# Nanobody recognition of a bacterial endonuclease

The target is a bacterial endonuclease: MKTTDWTLYIIEAANGHLYTGITTDLTRRLQQHQSGKGARFFASSQAKQVVYQESYPDRSSASRREAAIKKLSRQAKLDLIASSISQSR

The starting nanobody, numbered sequentially along its chain: QWQLVESGGGLVQAGGSLRLSCTASGFNLSDYLLGWYRQTAGNEREWVAFITTSGITSYADSVKGRFTISRDNAKNTVYLQMNSLKPEDTAVYYCAAGQSLKRRQSWGQGTPVTVSS

A model of the two together, with the target as the first chain:
Amino acid sequence: MKTTDWTLYIIEAANGHLYTGITTDLTRRLQQHQSGKGARFFASSQAKQVVYQESYPDRSSASRREAAIKKLSRQAKLDLIASSISQSR
Amino acid sequence: QWQLVESGGGLVQAGGSLRLSCTASGFNLSDYLLGWYRQTAGNEREWVAFITTSGITSYADSVKGRFTISRDNAKNTVYLQMNSLKPEDTAVYYCAAGQSLKRRQSWGQGTPVTVSS
Repeated sequence: MKTTDWTLYIIEAANGHLYTGITTDLTRRLQQHQSGKGARFFASSQAKQVVYQESYPDRSSASRREAAIKKLSRQAKLDLIASSISQSR
Repeated sequence: QWQLVESGGGLVQAGGSLRLSCTASGFNLSDYLLGWYRQTAGNEREWVAFITTSGITSYADSVKGRFTISRDNAKNTVYLQMNSLKPEDTAVYYCAAGQSLKRRQSWGQGTPVTVSS
């Protein structure tokens, strides 16, 4: 059975702020943010790099995770990013 | 070949300081998220400190105010300055570099740190 993968992502802006979003094409979405055609969040500080991602089988589950991550403190988001580096030995 | 090599570990008395270094070869650290992790026998690796590509730092609660992560991109090296060391800081310390967009990771071999009371 084929599913469309949705990606939850966190992007670090040049000023160090963290942006959370979802997409079906992370590479294209990052380029949109970097070119100024994406979220208004990046109007005052350029998108630098994807620092975190998770895959979901549908938009609904990705959206629920997006909402949950947006409620996290900055420190909690940084803890999440750090743990993703440690998942592979 | 992508390698990370840690150094600077050793034996130190409580209250002392150590500076760990991690040097990359085969790739440029400036493009990577960098972290220090530690592991005691029989336990899972614990995150200690993290530095982003833009230079923003974060620390585990157990080390805040005592440890400082930094990077020197010209030397392709990441550091962990550990001050006010406690016996519970005894562990093998690992550095790691990751690039989330390409889901790429690299780990060092570890450097042991022993803090005596």

All structures and binding changes described here are computed predictions rather than measurements.

## 1. S54K + I56W + R103Q

Introducing S54K + I56W + R103Q into the binder decreases its predicted affinity. In the starting design, S54 hydrogen-bonds to target E12, I56 rests against target G16, and R103 hydrogen-bonds to target Q53 and S55. The candidate cannot be placed reliably on the target, so its contacts are unknown and no single replacement can be blamed.

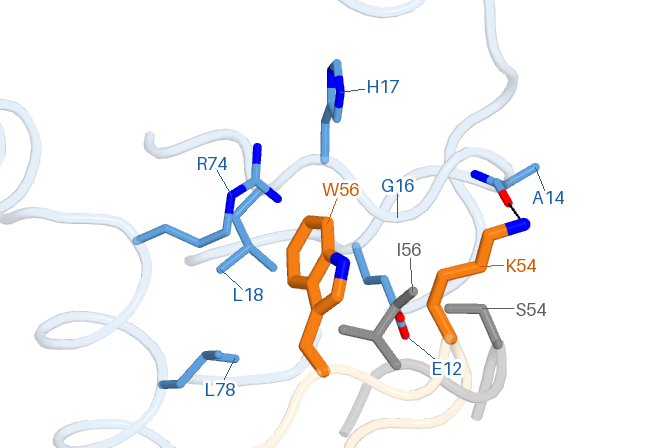
I56W and S54K near target E12, G16 and R74, with old side chains in gray, new ones in orange and target residues in blue. These views use one predicted model apiece and draw its polar contacts as dashes; the text follows the consensus of the predictions, so the two can differ.

## 2. Q105R

By the model's reckoning, the Q105R variant binds about as well as the starting design. In CDR3, Q105 only grazes target S84, I85 and S88, whereas arginine lies against I85 and Q87. The added contact brings no clear advantage, and glutamine stays.

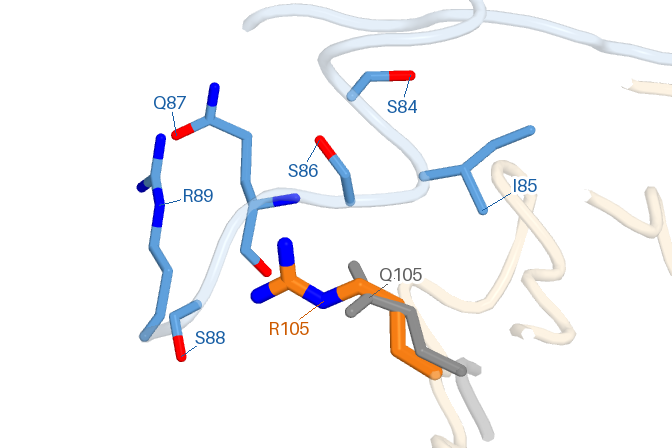
Q105R beside target I85, Q87 and S88.

## 3. S54H

With S54H installed, the nanobody is expected to be an inferior binder. The CDR2 serine hydrogen-bonds to E12, on a target strand, and the candidate has no dependable binding geometry. An imidazole ring may be too large to reproduce the bond made by a small hydroxyl group.

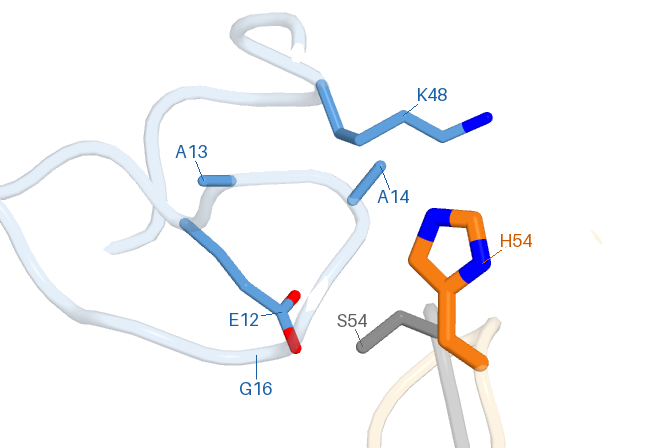
S54H laid onto the earlier design's pose, near target E12, A14 and K48.

## 4. T57F + R103S

Introducing T57F + R103S lowers the computed affinity. Binder T57 makes only marginal contact with target L78, while R103 bonds to target Q53 and S55. Serine is probably too short to do the same, but the new complex is uncertain and the phenylalanine could also contribute.

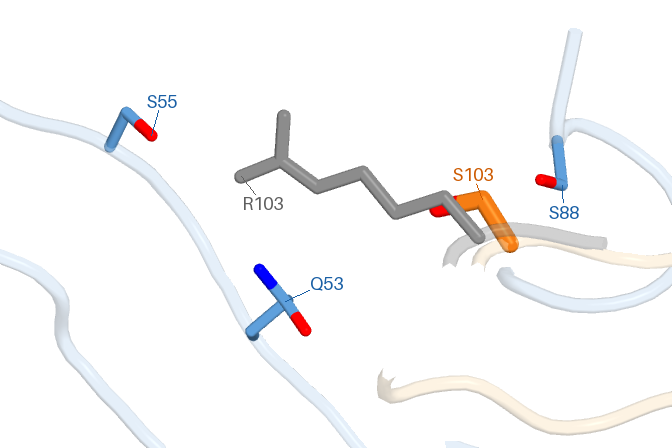
R103S with target Q53, S55 and S88.

## 5. I56V + L101I + R103G

The model rates the I56V + L101I + R103G variant a weaker binder than the starting design. Two replacements are conservative, altering side chains that meet target G16 (binder I56) and target L26 and V50 (binder L101). The third removes the arginine side chain altogether. That is the likeliest cause, though no trustworthy complex emerges to support the inference.

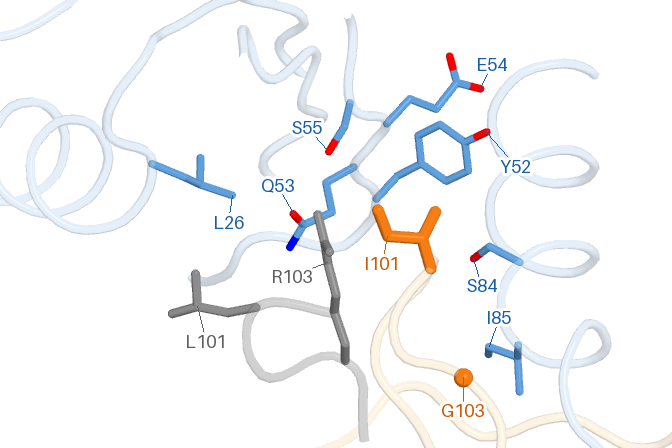
L101I and R103G laid onto the earlier design's pose, near target L26, Q53 and S55.

## 6. R103Y

With R103Y alone installed, the nanobody is predicted to bind less well. It has no well-defined position on the target, and this time the loss traces to one residue. Since even a large side chain with a hydroxyl falls short, target Q53 and S55 seem to favor arginine's flexible reach and multiple hydrogen-bond donors. The starting nanobody remains the best design so far.

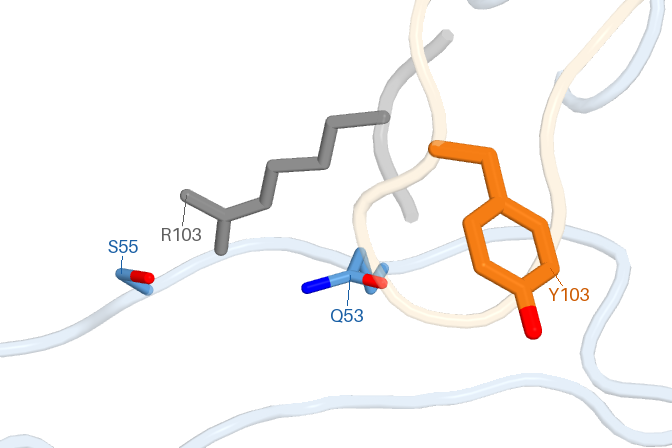
R103Y with target Q53 and S55.

## 7. S100V

Introducing S100V increases the predicted affinity. The CDR3 serine touches target V50 and V51 and hydrogen-bonds to the backbone of Y52. Valine gives up that bond but contacts the whole target stretch from V50 to Q53, keeping its own backbone bond to Q53. The broader nonpolar contact apparently outweighs both this loss and that of a bond between binder S58 and target Q75. S100V is carried forward.

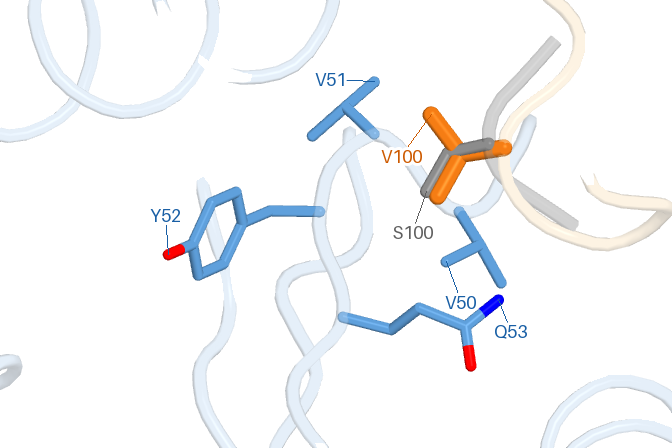
S100V against target V50, V51, Y52 and Q53.

## 8. T52S

In the model, the T52S variant is about as good a binder as the best design so far. Serine preserves the hydrogen bond to target E12 but lacks threonine's packing against it, while contacts elsewhere are both gained and lost. The hydroxyl appears to matter more than the methyl group. T52 stays.

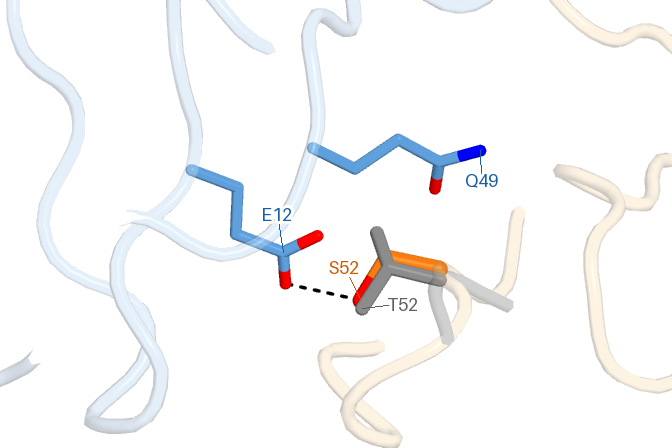
T52S near target E12 and Q49.

## 9. T53Q + I56L + V100F

With T53Q + I56L + V100F installed, the nanobody is expected to bind more weakly. The new glutamine still bonds to target Q49, although the backbone bond from that position is lost, and the leucine adds contact with target R74. F100 reaches target S84 and I85 but leaves V50 and Q53, and binder R103 also loses its bond to target Q53. The ring may pry CDR3 away from the strand, though its effect is not isolated.

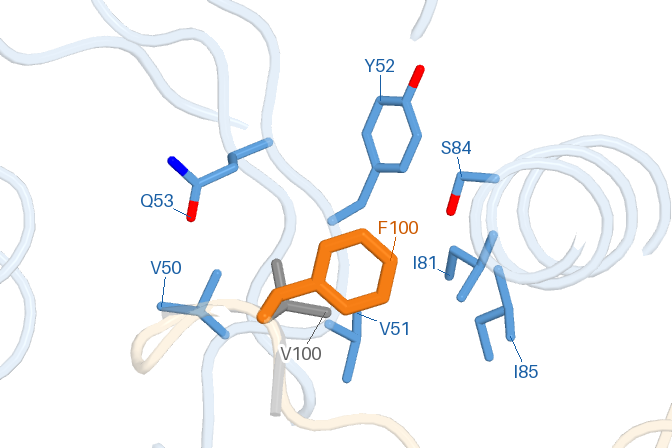
V100F among target V51, Y52, S84 and I85.

## 10. T52V + Y59T + V100L

Introducing T52V + Y59T + V100L sharply decreases the modelled affinity. T52V removes the hydroxyl that bonds to target E12, V100L lengthens a side chain fitted against target V50 to Q53, and Y59T alters a residue that only brushes target Q75. The first two are plausible causes, but the candidate's placement is too uncertain to show what happens.

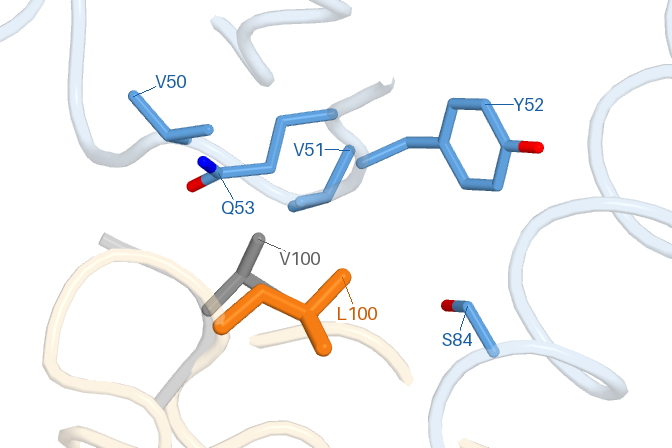
V100L beside target V50 to Q53 and S84.

## 11. Y32F + T53S

By the model's estimate, the Y32F + T53S variant is a stronger binder than the best design so far. In CDR1, Y32 has no persistent target contact, and F32 merely skims target Q49. Binder S53 keeps threonine's side-chain and backbone bonds to Q49 without packing against it, and binder L33 trades target V51 for I81. These small shifts do not readily explain the gain. Both replacements are kept.

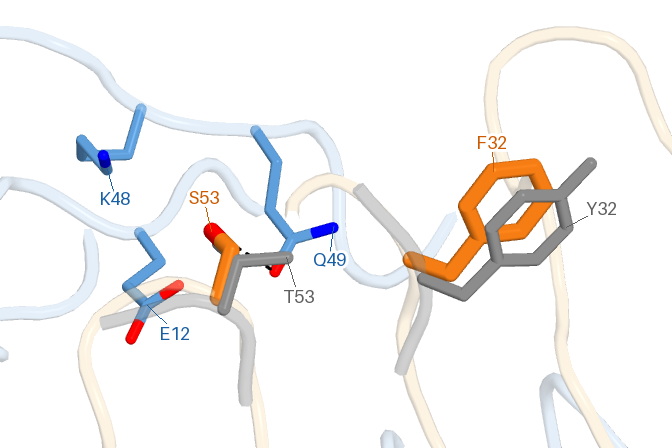
T53S and Y32F near target E12, K48 and Q49.

## 12. S53T + K102S

With S53T + K102S in place, the predicted result is an inferior binder. The restored threonine presses against target Q49 but lacks the backbone bond to it, and K102S removes a faint contact with target R89. Binder L101 also loses a backbone bond to target Q53. Poorer backbone bonding could account for the decline, which cannot be assigned to either replacement alone.

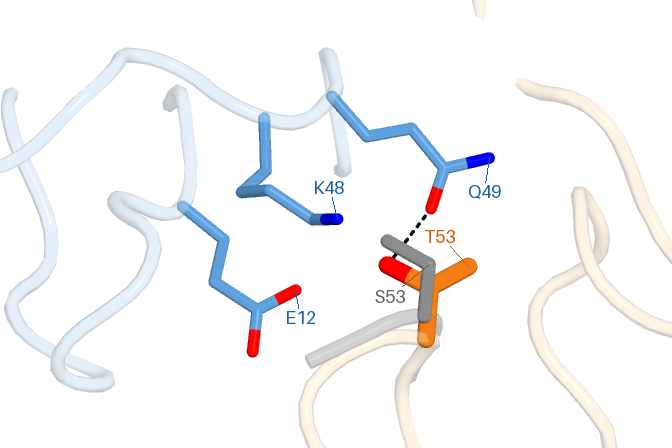
S53T near target E12, K48 and Q49.

## 13. G35M + V100W

Introducing G35M + V100W greatly reduces the predicted affinity. Binder G35 lies just within reach of target I85, and V100 sits against target V50, V51 and Y52. Both replacements add considerable bulk, so crowding is a reasonable inference, although the model finds no convincing arrangement for the complex.

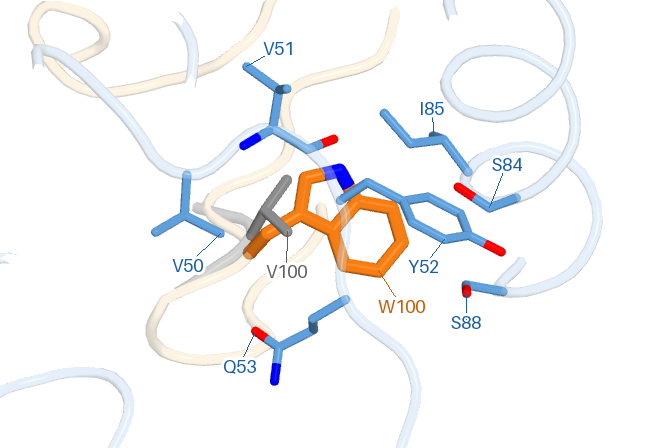
V100W with target V50 to Q53, S84 and I85.

## 14. D31F + L101F + R103G

The D31F + L101F + R103G variant is computed to be a weaker binder than the best design so far. F31 loses the backbone bond that D31 makes to target Q49. F101 adds target T27 to leucine's contacts with L26 and V50, but neither it nor binder V100 keeps a backbone bond to target Q53. G103 forfeits arginine's bonds to target Q53, S55 and R89. Extra aromatic contact seems a poor exchange for this polar network.

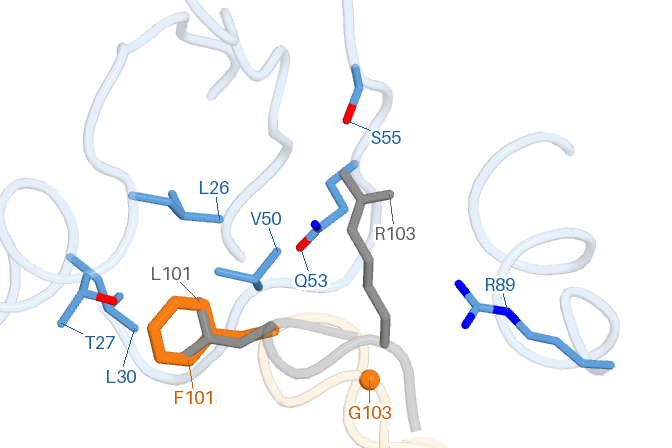
L101F and R103G with target L26, T27, V50, Q53 and S55.

## 15. S54H + V100H

With S54H + V100H installed, the nanobody is expected to be a far inferior binder. H54 leaves target E12 for K48, consistent with the setback from S54H alone. H100 gains hydrogen bonds to target S84 and the backbone of V51 but loses contact with V50, and binder L101 loses its backbone bond to target Q53. The new bonds may not repay the cost of burying a polar ring.

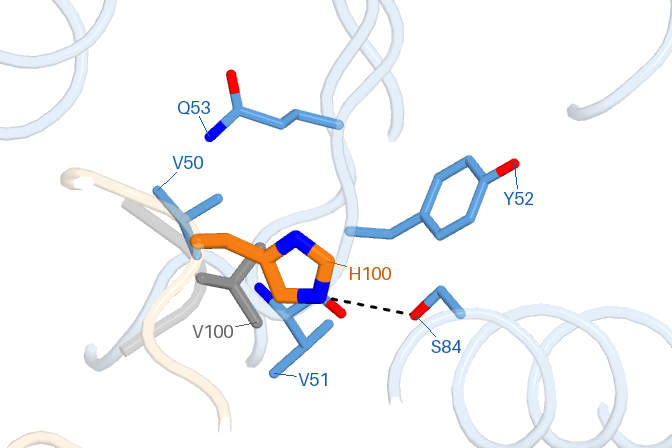
V100H among target V50 to Q53 and S84.

## 16. T57G + S58Y

Introducing T57G + S58Y raises the computed affinity. Binder S58 touches target L78, and tyrosine keeps that contact while extending a hydrogen bond to target E12. Framework W47 gains contact with target L78 and a bond to D79, although binder I56 withdraws from target E12 and G16.

Position 57 has no lasting contact before or after. The tyrosine, spanning helix and strand, is thus the more obvious explanation, but glycine's flexibility may help it settle. Both are carried forward.

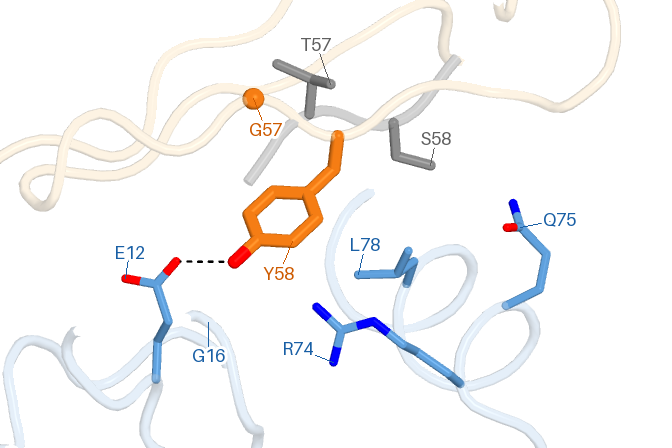
S58Y and T57G near target E12, R74 and L78.

## 17. D31N + L33I + Q99N

According to the model, the D31N + L33I + Q99N variant binds more strongly than the best design so far. I33 retains leucine's contacts with target V51 and I85 and adds Q49. N31 preserves the backbone bond to target Q49, binder position 99 stays out of regular contact, and binder L101 regains target V50. A better fit of the β-branched isoleucine is plausible but is not tested separately. All three are kept.

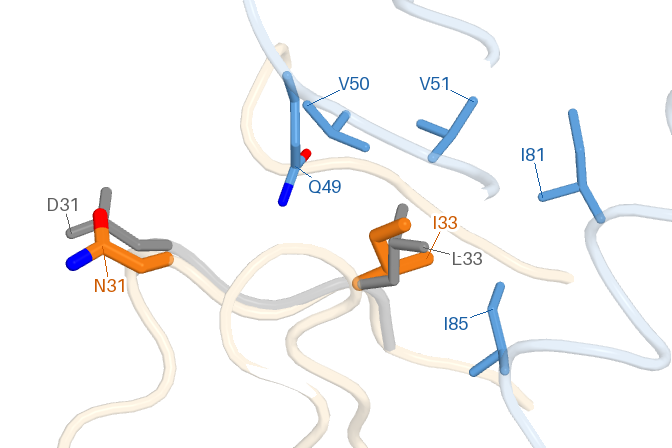
L33I and D31N with target Q49, V51 and I85.

## 18. T52K + Q105S

With T52K + Q105S installed, the nanobody is predicted to be a much poorer binder. K52 replaces threonine's hydrogen bond to target E12 with a salt bridge and also touches target V51. S105 loses the bond and packing that Q105 now makes with target S88. Confining a long, charged side chain may cost more than the salt bridge returns, though the loss at S88 could share responsibility.

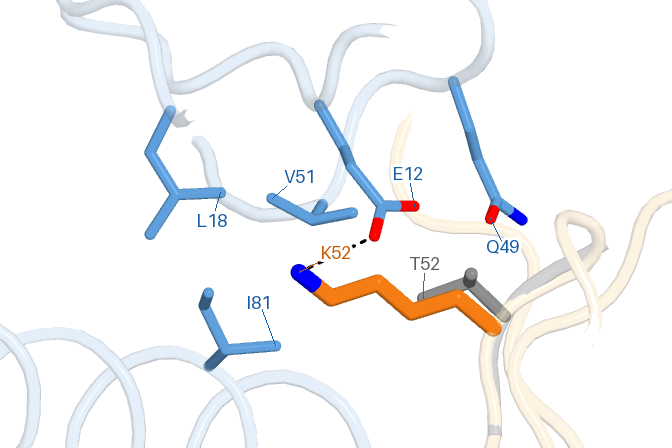
T52K among target E12, L18, V51 and I81.

## What the target wants from a binder

The best design overall is candidate 17, which carries D31N + Y32F + L33I + T53S + T57G + S58Y + Q99N + S100V. It is predicted to bind far better than the starting nanobody, and its interface is modelled with confidence.

Its sequence is: QWQLVESGGGLVQAGGSLRLSCTASGFNLSNFILGWYRQTAGNEREWVAFITSSGIGYYADSVKGRFTISRDNAKNTVYLQMNSLKPEDTAVYYCAAGNVLKRRQSWGQGTPVTVSS

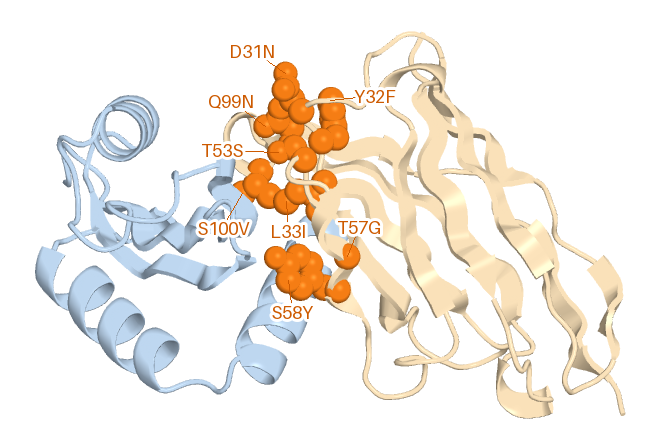
The whole final complex, with the target in pale blue, the binder in pale orange and side chains that differ from the start as orange spheres.

Along the target strand from V50 to S55, the predictions favor a compact nonpolar residue at binder position 100, backbone bonds from V100 and L101 to target Q53, and arginine at 103 to reach target Q53 and S55. Single replacements support the choice of both V100 and R103.

Around target E12 and Q49, they favor neutral hydrogen-bonding groups. Binder T52, S54 and Y58 offer hydroxyls to E12, with serine serving about equally at 52, while binder S53 and the backbone of N31 hold Q49.

The target helix from L78 to S86 is covered by the binder's aromatic Y37, W47, F50 and W107, none of which is varied here. Binder I33 and Y58 link this helix to the strands, and each arrives as part of a favorable combination.

The predictions argue against replacing R103 or enlarging S54. On the less direct evidence of combined replacements, they also disfavor residues larger than valine at 100 and loss of the hydroxyl at 52. A new ring contact or salt bridge is no assurance of better predicted binding when existing hydrogen bonds are lost along with it.